# Side-chain chemistry at the interface of a minibinder and a DUF2255 protein

The target, a DUF2255 family protein from Actinomycetes, posed a problem of mixed chemistry. Its site placed aromatic rings among arginines, glutamates and exposed backbone, so a binder had to cover nonpolar surface while finding partners for the polar groups it shielded from water.

The target sequence was: MVDAAGELSIAVRRPDTSLRRETPIWVVRLNDQVFVRTWYRRESGWFGAALVSGRARVRVPGLTADVTVEDVGSAAADLRAGLDDAYRRKYGSRGAGSMVTDEAAATTLRLAPERPPGL

The starting design was an 80-residue minibinder: QSVKEIRNERAREEMREALRKFKENPSSESLLEEIKEVDRVFEKYGKALEEDSDYFISRLGIYAAEAFRNGNMRSPEKFI

All structures and effects on binding came from computation, not experiment. Each trial modified the best design so far, termed the reference, and was compared with it.

## Helix 3 and its flanking loops

Trial 1 combined R12→A in binder helix 1, E51→R in a loop and D54→E in helix 3, and ranked worse. In the reference, binder R12 lay near the like charge of target R21, and E51 paired with target R14. Binder D54 formed a salt bridge with target R20 and a hydrogen bond to the target's W46 backbone. The variant could not be placed reliably, but disturbing these pairings may have outweighed any relief of repulsion.

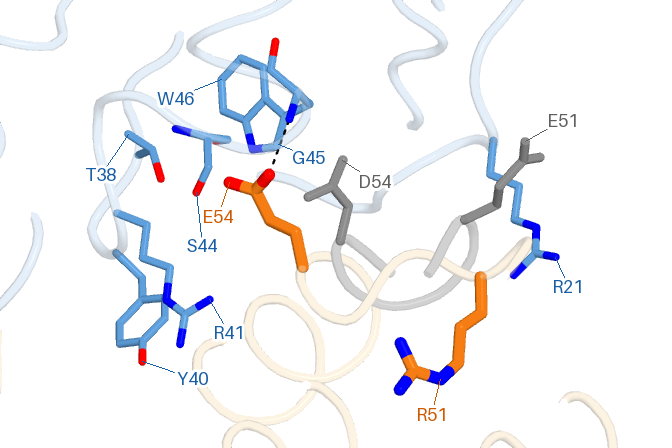
Binder D54→E and E51→R near target R21, G45 and W46, with old side chains in gray, new ones in orange and target residues in blue. The close-ups each come from a single predicted structure, whose polar contacts are dashed; the text follows the consensus of the predictions, so the two can differ.

In trial 2, I57→L in helix 3 left predicted binding essentially unchanged and was not kept. Both isomers rested against target Y40, suggesting that this nonpolar contact tolerated a shift in branching.

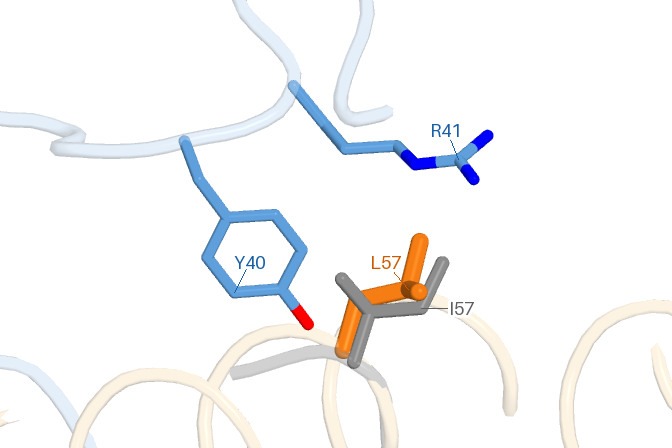
Binder I57→L beside target Y40 and R41.

F68→E, late in helix 3, was predicted to weaken binding in trial 3. The phenylalanine had lain against target R94. Glutamate could in principle pair with that arginine, yet no dependable binding mode emerged, leaving the cause unresolved.

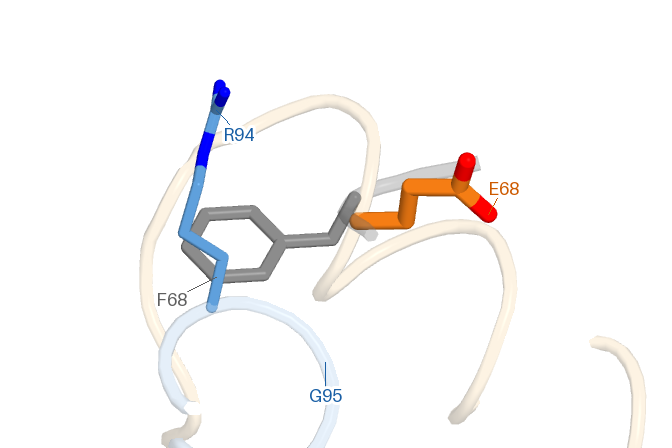
Binder F68→E, overlaid on the earlier pose, near target R94 and G95.

Trial 4 introduced Y55→F and I62→L in helix 3 and I80→A at the C terminus, and was predicted to destabilize the complex. Binder Y55 had touched target P24, I62 had nestled among target E7, P24 and W26, and I80 had only grazed target R41. Reshaping I62 may have spoiled a close fit, although the uncertain structure singled out no substitution.

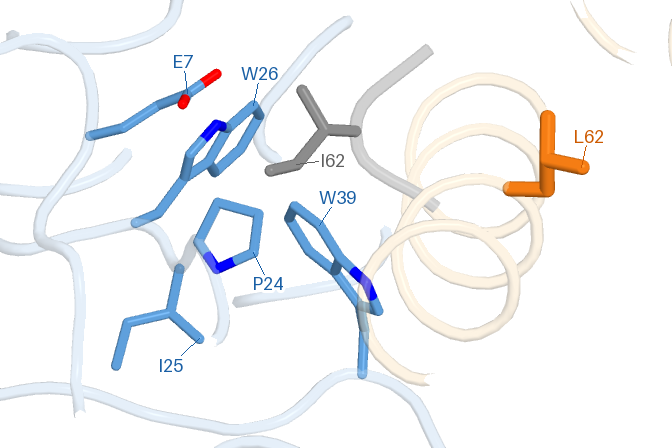
Binder I62→L, overlaid on the earlier pose, among target E7, P24 and W26.

## The start of helix 3 and the C-terminal loop

With D54→M, Y55→L and I80→Y, trial 5 was less likely to bind, by the model. Its position on the target was poorly defined. Methionine could reproduce neither the salt bridge nor the hydrogen bonding of binder D54, a plausible cause that was not tested alone.

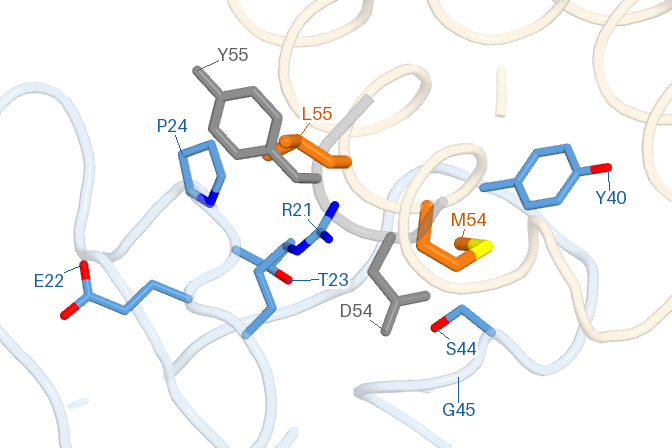
Binder D54→M and Y55→L near target T23, P24 and G45.

Y55→V alone ranked worse in trial 6. The tyrosine's contact with target P24 gave way to an ill-defined complex. Valine branches close to the backbone and may have suited this helical position poorly.

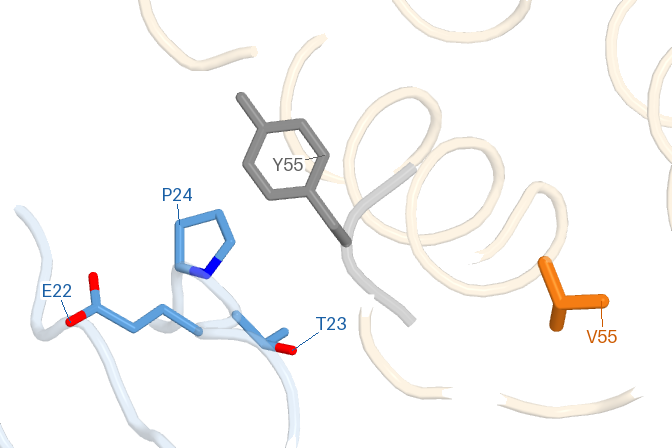
Binder Y55→V, overlaid on the earlier pose, beside target E22, T23 and P24.

Trial 7 joined D54→E to the loop substitutions G71→E and F79→L, and was predicted to weaken binding. Binder G71 had brushed target R94 and F79 had leaned on target W39, but the new contacts could not be assigned. Glutamate kept the charge at position 54, though its extra methylene may have carried the carboxylate past its partners.

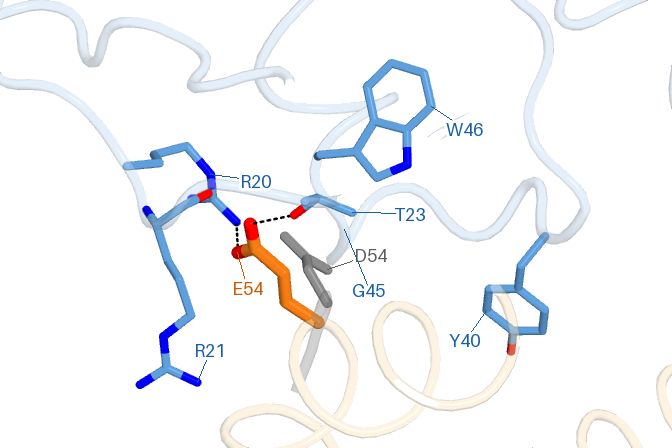
Binder D54→E among target R20, T23, G45 and W46.

In trial 8, S58→M in helix 3 was predicted to destabilize the complex. Serine had hydrogen-bonded to the backbone of target P24, whereas the variant found no convincing placement. Methionine lacks the hydroxyl and was probably too bulky for so close an approach.

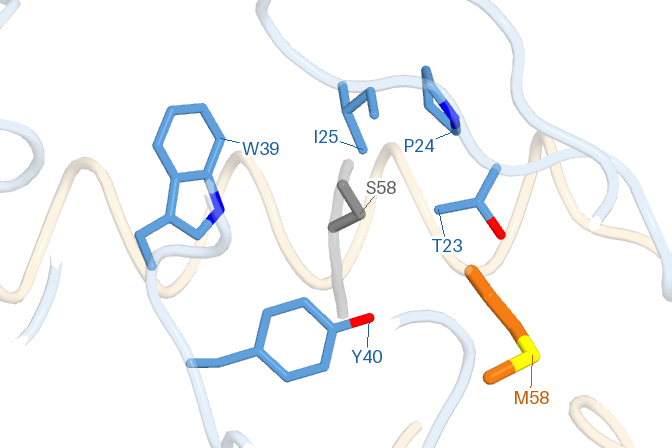
Binder S58→M, overlaid on the earlier pose, near target P24, I25 and W39.

F79→L by itself ranked about level with the reference in trial 9 and was not retained. Leucine preserved the contact with target W39, and binder D54 gained a hydrogen bond to the backbone of target G45. This pointed to D54→E or G71→E as the likelier liability in trial 7.

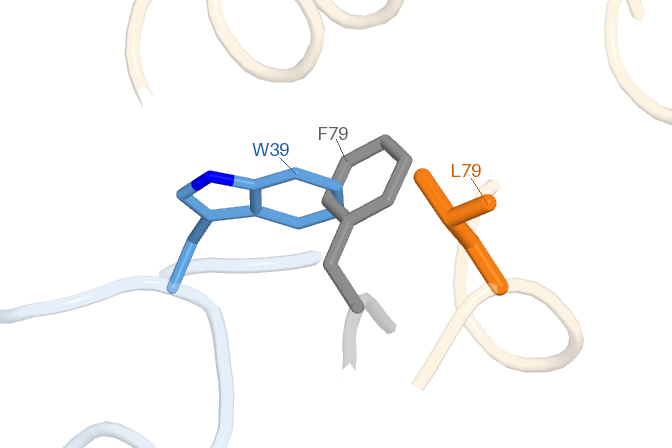
Binder F79→L beside target W39, with the old binder overlaid on the new pose.

Trial 10, Y55→E, was predicted to strengthen binding and became the reference. Where tyrosine had rested on target P24, glutamate only skimmed that residue and target R21. Elsewhere, binder I35, E50 and E51 gained contacts with target W39, S44 and R20, respectively, while binder D52 lost its packing against target R21. The benefit may have come from this resettling, or from added negative charge near the target's arginines.

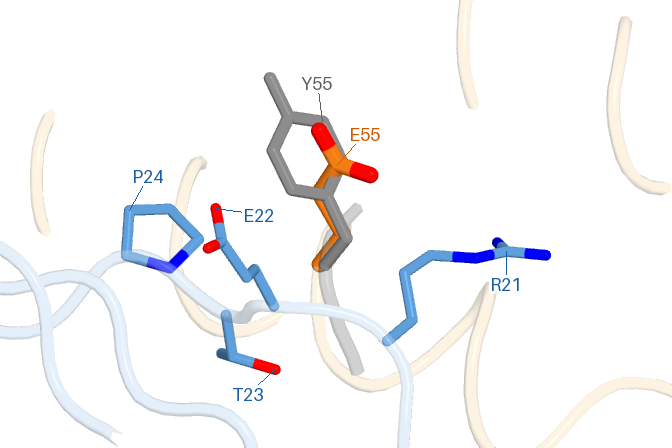
Binder Y55→E beside target R21 and P24.

## The edges of the interface

Trial 11 combined L32→I in helix 2, D52→N in the following loop and F68→L; it ranked about the same and was set aside. Binder position 32 still had no steady partner, and N52 exchanged a salt bridge with target R21 for simple packing. Binder L68 stayed against target R94 and added a hydrogen bond through its own backbone, while I80 reached target Y40. Gains and losses may have cancelled.

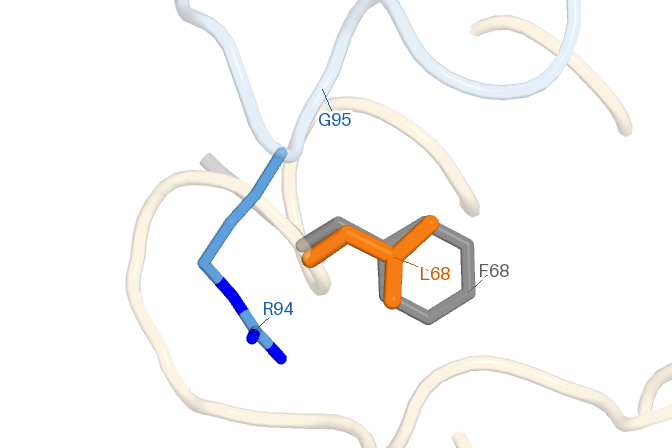
Binder F68→L beside target R94 and G95.

R59→W in helix 3 made no appreciable difference to predicted binding in trial 12, and the reference stood. Tryptophan kept the contact with target P24 but gave up the salt bridge to target E7. Binder E50 shifted from target S44 to G45, and binder D54 and I57 lost contact with target R42. The bridge to E7 thus appeared dispensable, or its loss was compensated.

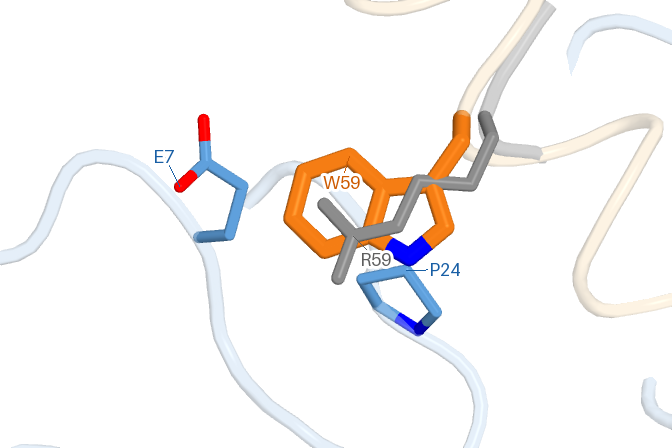
Binder R59→W near target E7 and P24.

In trial 13, I80→L left the ranking much as it was and was not adopted. Leucine reached target T101 where isoleucine had lacked a consistent partner, but a contact at a potentially mobile chain end probably contributed little.

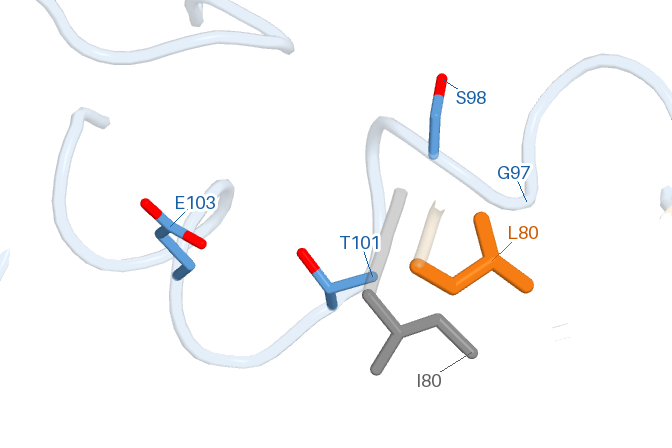
Binder I80→L near target S98, T101 and E103.

## Helices 2 and 3

Trial 14 brought together I35→A in helix 2 with L60→F and F68→D in helix 3; predicted stability hardly changed, and none was kept. Binder position 35 moved from target W39 to Y40, and position 60 also left W39. Binder D68 lay against target R94 and hydrogen-bonded to the target's G95 backbone, so an acid was tolerable here in this setting. New polar links from binder D39 and S53 to target R41 may have helped offset losses at target W39 and R42.

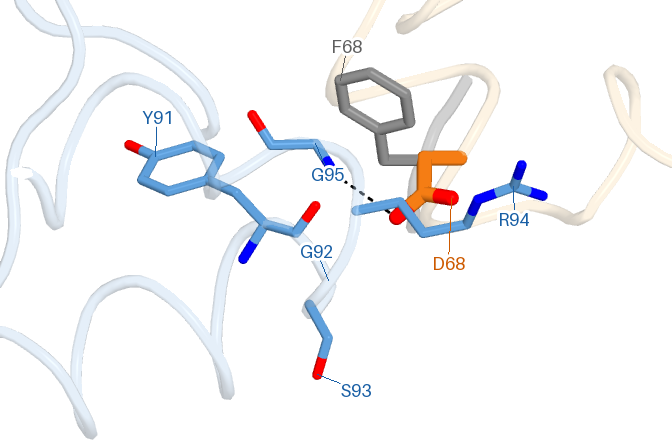
Binder F68→D near target R94 and G95, with the old binder overlaid on the new pose.

D54→E, I57→V and G61→S, all in helix 3, ranked worse in trial 15. In the reference, binder D54 bridged target R20 and R42, I57 met target W39, Y40 and R42, and G61 lay just within reach of W39. No trustworthy arrangement replaced these contacts. Every variant carrying D54→E had now lost ground, which suggested that side-chain length mattered, although it was never changed alone.

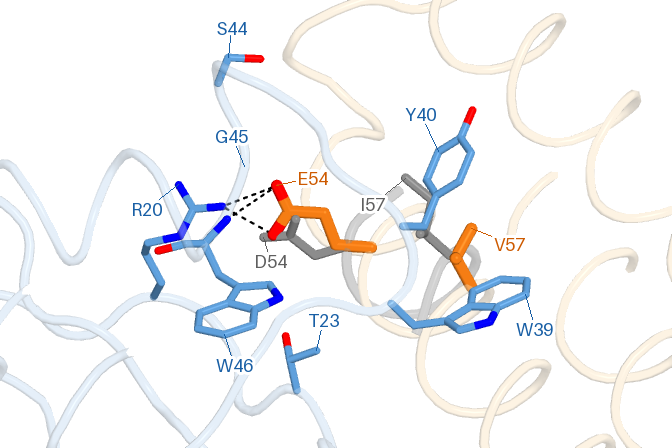
Binder D54→E and I57→V near target R20, W39, Y40 and W46.

Trial 16, with D39→Y and F42→Y in helix 2 and L60→K, was far less likely to bind, by the model. Binder D39 and F42 had made glancing contacts with target Y40 and R42, respectively, and L60 had rested on target W39. The new geometry was unresolved; burying a lysine's charge or crowding the interface with tyrosine could each have been costly.

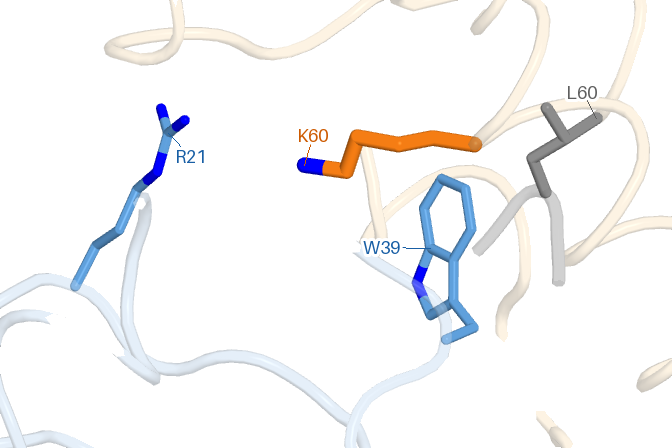
Binder L60→K with target R21 and W39.

In trial 17, E55→D, I62→M and F68→I were predicted to weaken binding greatly. They altered helix 3 where it had met target R21, the patch around target P24 and W26, and target R94. Each substitution preserved charge or hydrophobicity, which suggested a problem of shape, but no reliable structure was available to locate it.

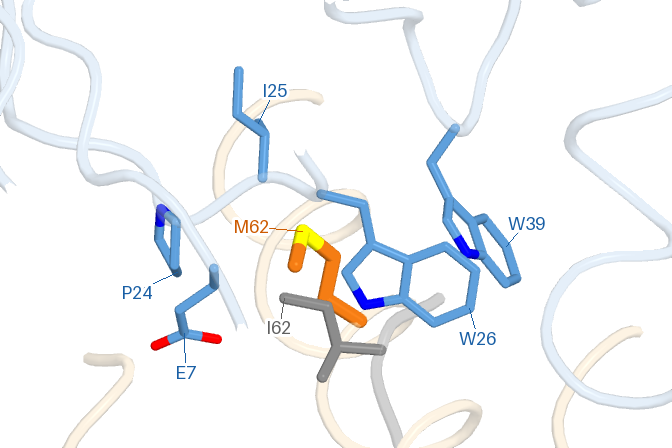
Binder I62→M among target E7, P24, I25 and W26.

Trial 18 combined L32→I and E34→L in helix 2 with F68→L, ranked far better and became the reference. Binder I32 now lay against target S98 and T101, and L68 traded side-chain packing for a hydrogen bond from its backbone to target R94. Binder S28 settled onto target G97 and S98, hydrogen-bonding to the latter's backbone, while binder E50 and E51 released target S44, R14 and R20.

Because L32→I and F68→L had brought no gain in trial 11, the difference lay in adding E34→L, keeping D52, or both. L34 made no steady target contact, so any contribution was presumably indirect, perhaps through the seating of helix 2.

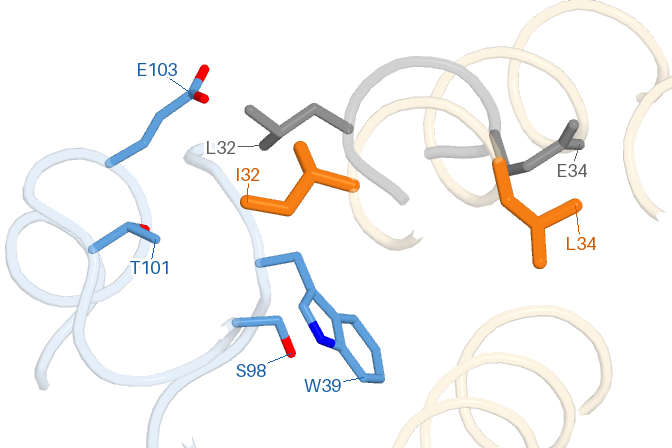
Binder L32→I and E34→L with target W39, S98 and T101, the old binder overlaid on the new pose.

## The assembled interface

The best design overall came from trial 18. It carried L32→I, E34→L, Y55→E and F68→L, and ranked far better than the start, with a confidently predicted interface.

Its sequence was: QSVKEIRNERAREEMREALRKFKENPSSESLIELIKEVDRVFEKYGKALEEDSDEFISRLGIYAAEALRNGNMRSPEKFI

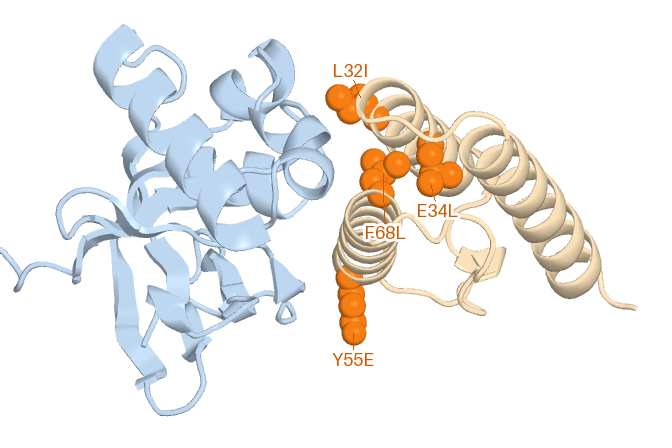
The whole final complex, with the target in pale blue, the binder in pale orange and side chains that differ from the start as orange spheres.

The predictions favored an acidic start to binder helix 3, with a short aspartate at 54 engaging target R20, R42 and the W46 backbone, and a glutamate at 55 that ultimately paired with target R21. Further along, they favored a small hydroxyl at 58 for the backbone of target P24, and nonpolar I62 and A65 against target W26. Binder L68 and R69 held the region of target Y91 and R94, largely through hydrogen bonds involving backbone.

On helix 2, the favored design placed a small polar S28 at target S98 and aliphatic L31, I32 and I35 across target W39, S98 and T101. Binder K36 and D39 complemented the charges of target E103 and R42.

Binder positions 57, 59, 79 and 80 each tolerated a hydrophobic replacement without predicted gain. The predictions disfavored methionine at 58, valine at 55 and glutamate at 68. Less certainly, since the evidence came from combined substitutions, they also argued against lengthening D54, reshaping I62, or pairing a lysine at 60 with tyrosines at 39 and 42.